Designing a nanobody against a DUF4376 domain-containing protein

The target, from Methylobacterium: MTIYALFDKDGRPKGFMPSEIFGERMIDGKPNPKLPDGVVEIAREHWQALLSSDTKVWNGKTVVDRVIVPDQGSLLSRAKEVRWEKETGGITVFGVPFSSDDRSKTLILGAQLLCQQDPNHSEDWWAADGTSHHVDATMIGTIAKAIAGHVSRCFQIFGTVQAGITAGTIKTYAEIDQAFDALSAE

The starting nanobody: EVQLVESGGGLVQAGGSLRLSCAASGRTDSIYIVGWFRQAPGKERTFVARIISSDGSTYYADSVKGRFTISRDNAKNTVYLQMNSLKPEDTAIYYCAAALVGSGPLKYAYWGQGTQVTVSS

The target site combines strand residues (L6, K14 to P18), helical residues (I21, F22, Q48, L51, S52) and loop residues (S53 to T55, R66, I68). Numbering is sequential along each chain and follows no antibody scheme. All structures and outcomes here are computed, not measured.

How does D29->S/I33->G/I52->S/S57->D affect the starting nanobody's binding? Unfavourably: binding is predicted to suffer. Binder I33 in CDR1 and I52 in CDR2 rest on target L51 and W47, while D29 and S57 make little or no contact. The variant has no reliable pose. Lost hydrophobic packing may be responsible, but no replacement can be singled out.

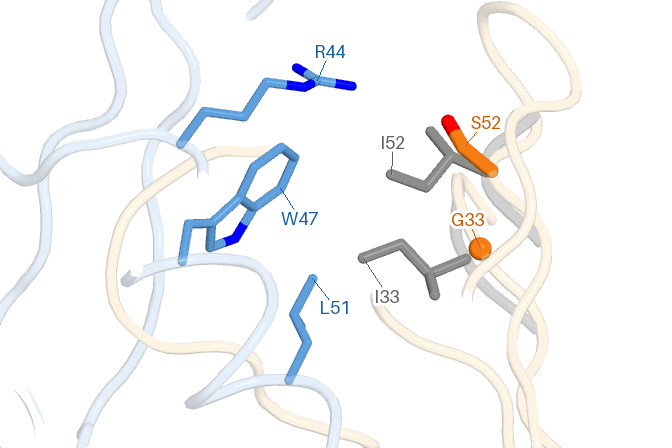
I52->S and I33->G near target R44, W47 and L51, overlaid on the earlier pose, with old side chains gray, new ones orange and target residues blue. These views use one predicted model apiece and draw its polar contacts as dashes; a bond that most other predictions lack is treated as absent in the text.

If the starting design acquires Y32->F/G104->F, which way does binding move? Downward, the prediction says. Binder Y32 lies against target P18, E20, I21 and W47 and hydrogen-bonds to E20, which phenylalanine's ring cannot do. The other new ring may crowd CDR3, where G104 grazes target F22. No convincing complex emerges.

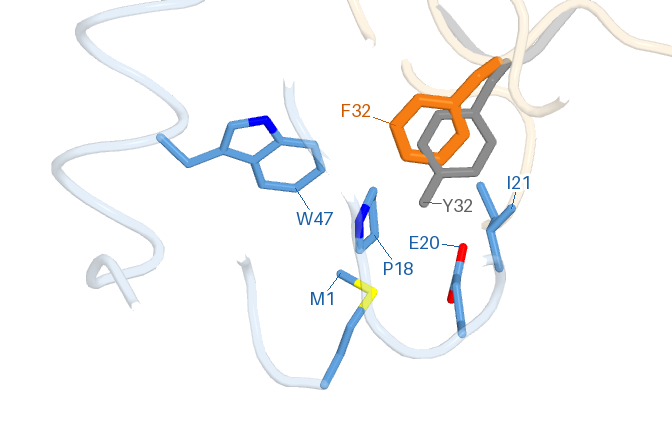
Y32->F overlaid on the earlier pose, near target P18, E20, I21 and W47.

Would D55->E/P105->I bind better or worse than the starting design? Worse, as modelled, with no dependable placement. Binder D55 only brushes target R44, while P105 sits against target G15 and M17. Branched isoleucine may fit that strand poorly, though the longer acid could also matter.

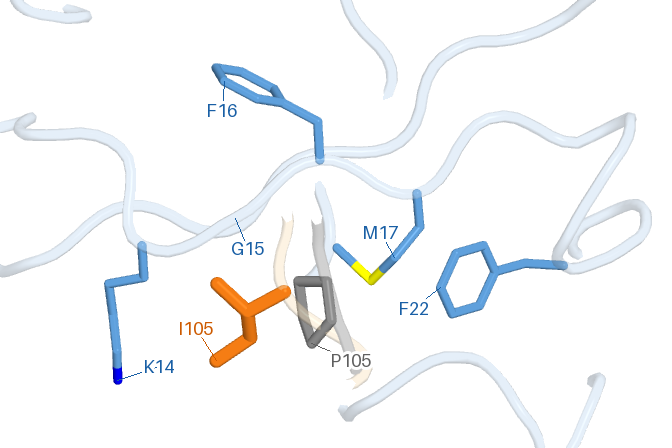
P105->I beside target K14 to M17 and F22.

Is Y32->S/L106->F worth making? Probably not; binding is predicted to fall, and the pose becomes uncertain. Serine gives up the broad contact of binder Y32. Binder L106 forms a backbone-to-backbone hydrogen bond with target F16 and packs against F16 and P18, an arrangement a bulkier ring could disturb.

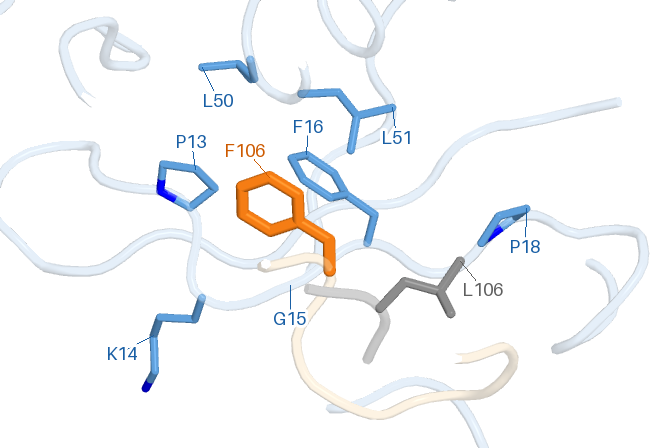
L106->F overlaid on the earlier pose, near target F16, P18 and L51.

Does R50->H/Y108->D hurt or help? It hurts predicted binding. Binder R50 lightly touches target Q48 and L51, while Y108 covers L51 and hydrogen-bonds to its backbone. Both new side chains are shorter, and aspartate brings charge to a hydrophobic spot, which may explain why no clear pose remains.

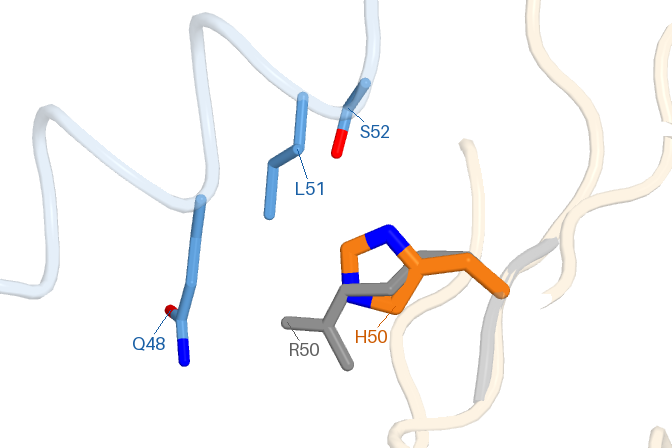
R50->H overlaid on the earlier pose, near target Q48, L51 and S52.

What is the effect of A99->L/G102->Y/S103->G/P105->M, all in CDR3? Strongly favourable: predicted binding improves greatly. Binder M105 keeps proline's contacts with target G15 and M17 and also reaches L6 and K14, suggesting that a long, flexible side chain suits this strand surface. L99 just reaches target L51, while positions 102 and 103 still make no steady contact.

Elsewhere, binder R50 gains a hydrogen bond to target Q48 and packs against L51, binder V101 shifts from target I21 to F22, and binder Y59 stops packing against target S52. The credit cannot be divided, and all four replacements pass into the best design so far.

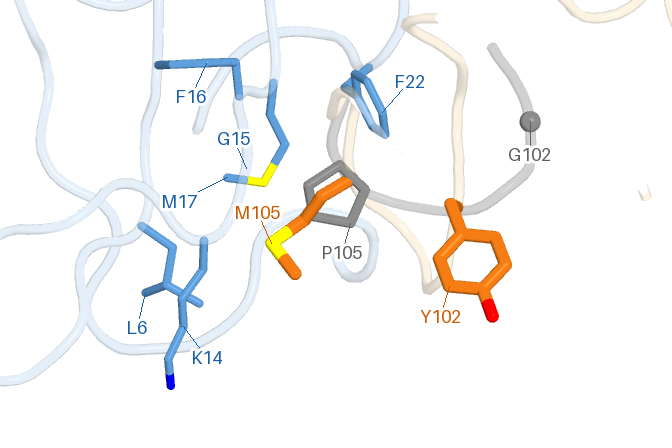
P105->M and G102->Y, with target L6, K14 to M17 and F22.

Suppose the best design so far takes on Y59->T/L99->I; where does binding go? Sharply downward in the prediction, with no trustworthy pose. Binder Y59 and L99 only skim target Q48 and L51, respectively, so the contacts do not explain so large a loss.

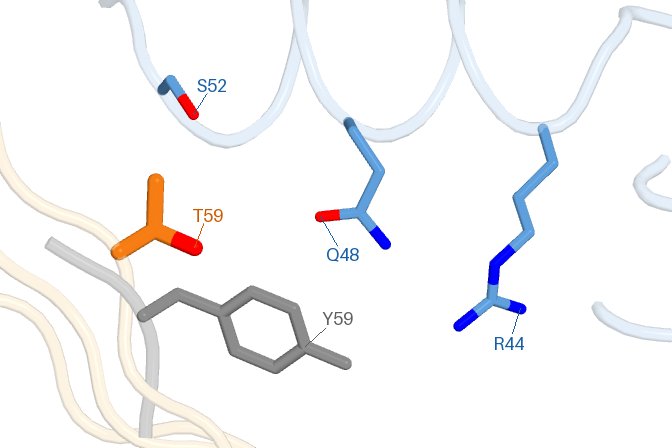
Y59->T near target R44, Q48 and S52.

Would L106->F alone bind better or worse than the best design so far? Far worse, as computed, and the complex is left unresolved. This isolates the binder residue that meets target F16 and P18. Phenylalanine is also hydrophobic, so shape is the likely problem: its ring may prevent the close approach needed for the backbone hydrogen bond.

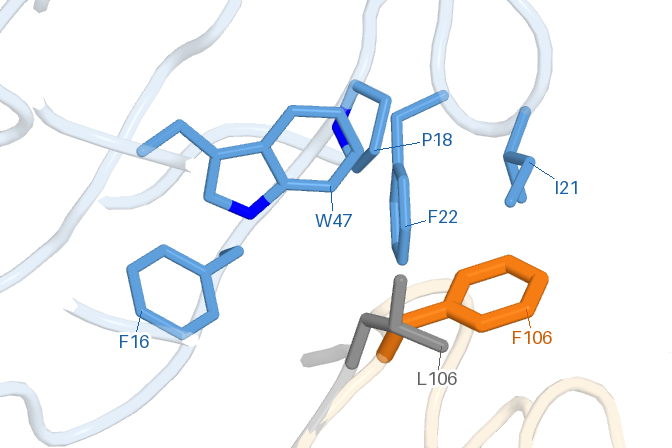
L106->F overlaid on the earlier pose, near target F16, P18, I21 and F22.

Is G104->N/Y108->M worthwhile? Probably not; a steep fall in binding is predicted. Binder G104 grazes target M17 and F22, and Y108 now only grazes L51. Such light contacts say little about why the variant finds no firm position, though the loop may need glycine's flexibility or tyrosine's ring.

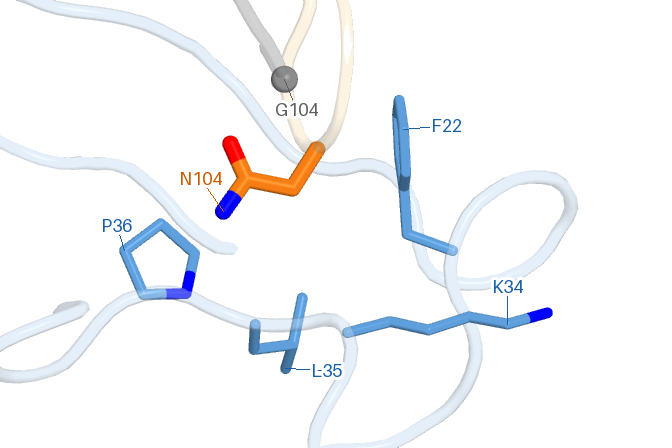
G104->N near target F22, K34, L35 and P36.

Does R50->K/Y59->T/G104->K/Y108->F hurt or help? It hurts badly in the prediction, leaving no credible pose. Binder R50 hydrogen-bonds to target Q48 and S52 and lies against L51. Lysine keeps the charge but lacks arginine's broad, branched hydrogen-bonding tip. The other three positions touch the target only lightly, yet any could share the blame.

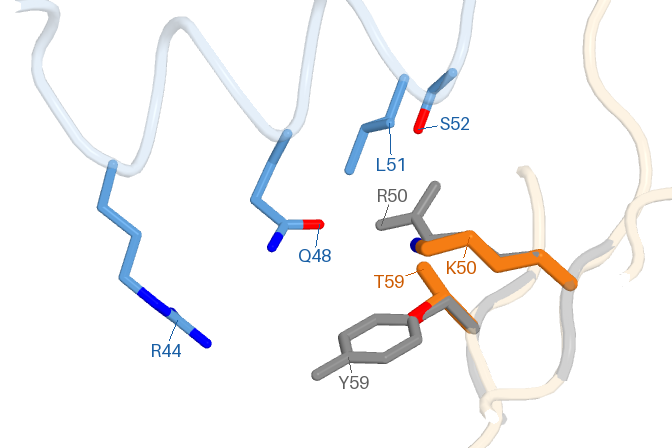
R50->K and Y59->T overlaid on the earlier pose, near target R44, Q48, L51 and S52.

How does Y32->F/V101->T affect binding? Very unfavourably: predicted binding drops steeply, and the placement is uncertain. Binder Y32 now packs only against target I21, so a lost bond to E20 is no ready explanation. Binder V101 rests on target F22, where threonine's hydroxyl may be unwelcome.

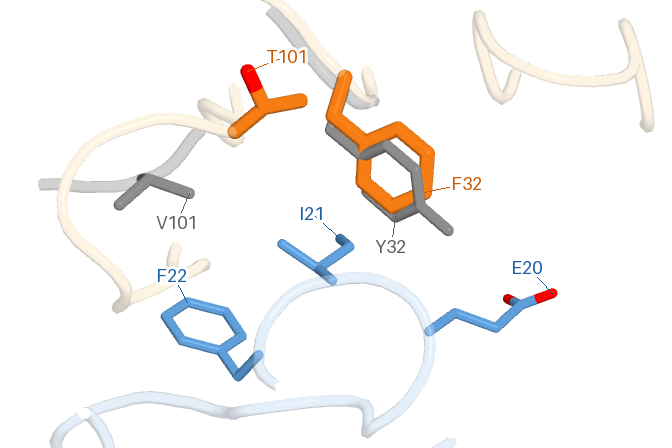
Y32->F and V101->T overlaid on the earlier pose, near target E20, I21 and F22.

With V101->I/K107->R, which way would binding move? Upward, the prediction says. Binder I101 keeps valine's contact with target F22 and adds a carbon, perhaps fitting more snugly. R107, like lysine, merely brushes target K14 and G15, while binder L99 now packs against target L51. Neither replacement is tested alone, and both join the best design so far.

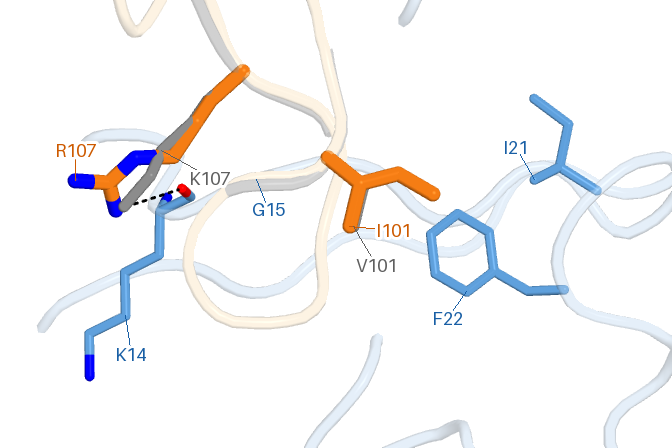
V101->I and K107->R near target K14, G15, I21 and F22, with the old binder laid onto the new pose.

Would V34->M/R107->K bind better or worse than the best design so far? Worse, as modelled. Binder position 34 makes no steady target contact either way, and 107 keeps its faint touch on target K14 and G15, so the contacts offer no explanation. Arginine may be preferable at 107, or methionine may disturb the nanobody's core.

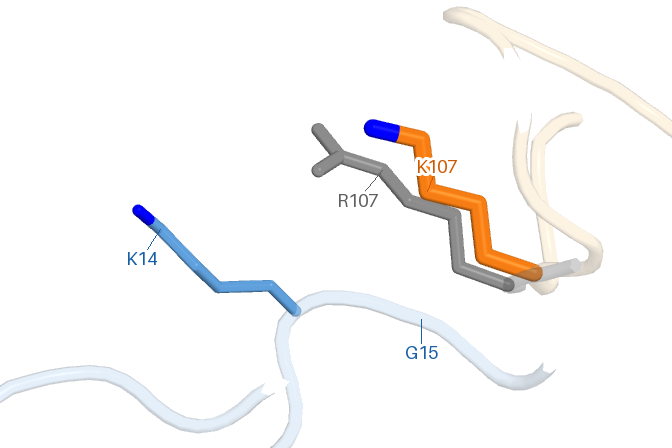
R107->K beside target K14 and G15.

Is Y32->F/R50->S worth trying? Probably not; binding is expected to fall heavily, with no well-defined complex. Serine is probably too short to reproduce binder R50's bonds to target Q48 and S52 or its packing on L51. Binder Y32, beside target I21, changes too, so the cause stays open.

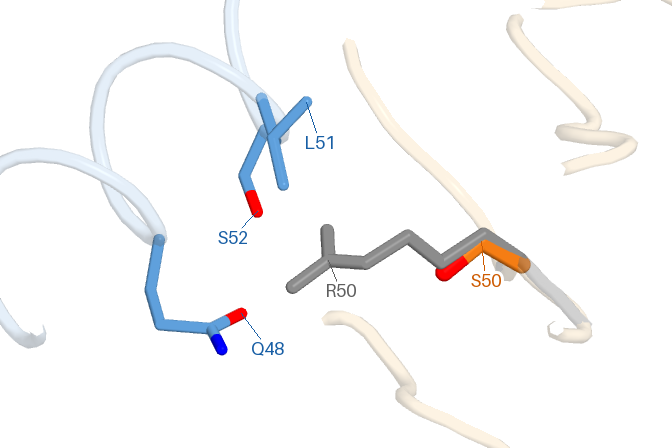
R50->S overlaid on the earlier pose, near target Q48, L51 and S52.

Does I52->S alone hurt or help? It helps predicted binding and is carried forward. Binder I52 no longer touches target W47 steadily, and serine makes no steady contact either. The gain is presumably indirect, perhaps through the shape of CDR2. A replacement from the losing first trial can thus help on its own in a different background.

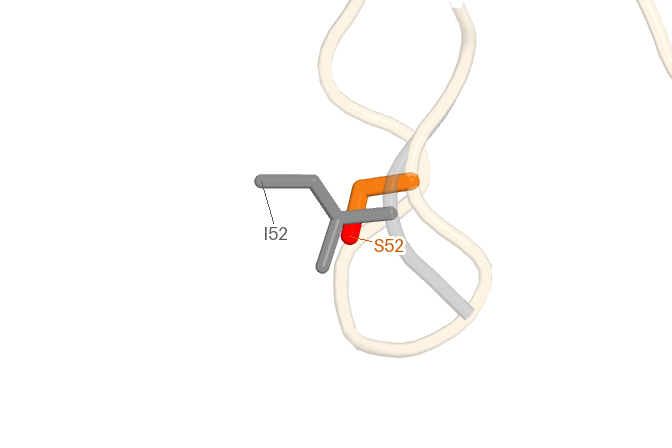
I52->S, with no target residue close enough to be drawn.

What is the effect of Y108->R? Strongly unfavourable: predicted binding suffers greatly, and no pose is reliable. In the best design so far, binder Y108 hydrogen-bonds to the backbone of target L51. Arginine can donate hydrogen bonds too, but a flexible, charged chain probably cannot stand in for the rigid ring and its hydroxyl.

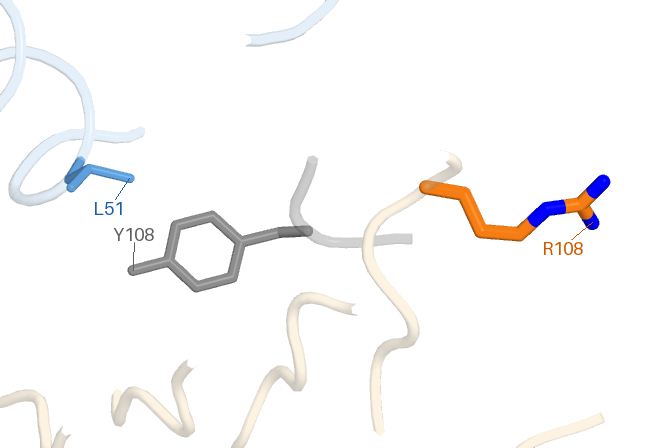
Y108->R overlaid on the earlier pose, beside target L51.

The best design overall carries I52->S/A99->L/V101->I/G102->Y/S103->G/P105->M/K107->R. It is predicted to bind far better than the start, with moderate confidence in its interface.

Its sequence: EVQLVESGGGLVQAGGSLRLSCAASGRTDSIYIVGWFRQAPGKERTFVARISSSDGSTYYADSVKGRFTISRDNAKNTVYLQMNSLKPEDTAIYYCAALLIYGGMLRYAYWGQGTQVTVSS

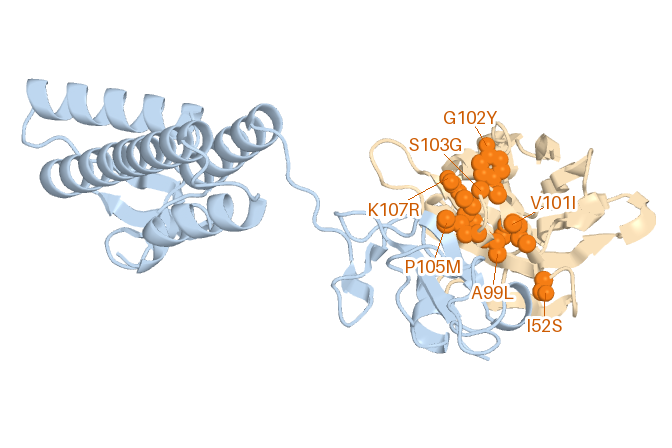
The final complex, with the target pale blue, the binder pale orange and side chains that differ from the start as orange spheres.

The predictions favor hydrophobic, non-aromatic side chains at the binder's main CDR3 packing positions: L106 on target F16 and P18 with its backbone hydrogen bond, M105 along target K14, G15 and M17, I101 on target F22, and L99 on target L51. They also favor keeping binder Y32 on target I21, Y108 bonded to the backbone of target L51, and R50 bonded to target Q48 and S52. In the framework, untested here, binder E44 and R45 form salt bridges with target R66 and D54, while binder F37 and F47 rest on target D54 and S52. Away from direct contact, serine is favored over isoleucine at binder 52.

The clearest things to avoid are phenylalanine at binder 106 and arginine at 108, each damaging to predicted binding on its own. Replacing binder Y32, R50, Y59 or G104 also looks risky, although those positions are only ever changed in combination with others.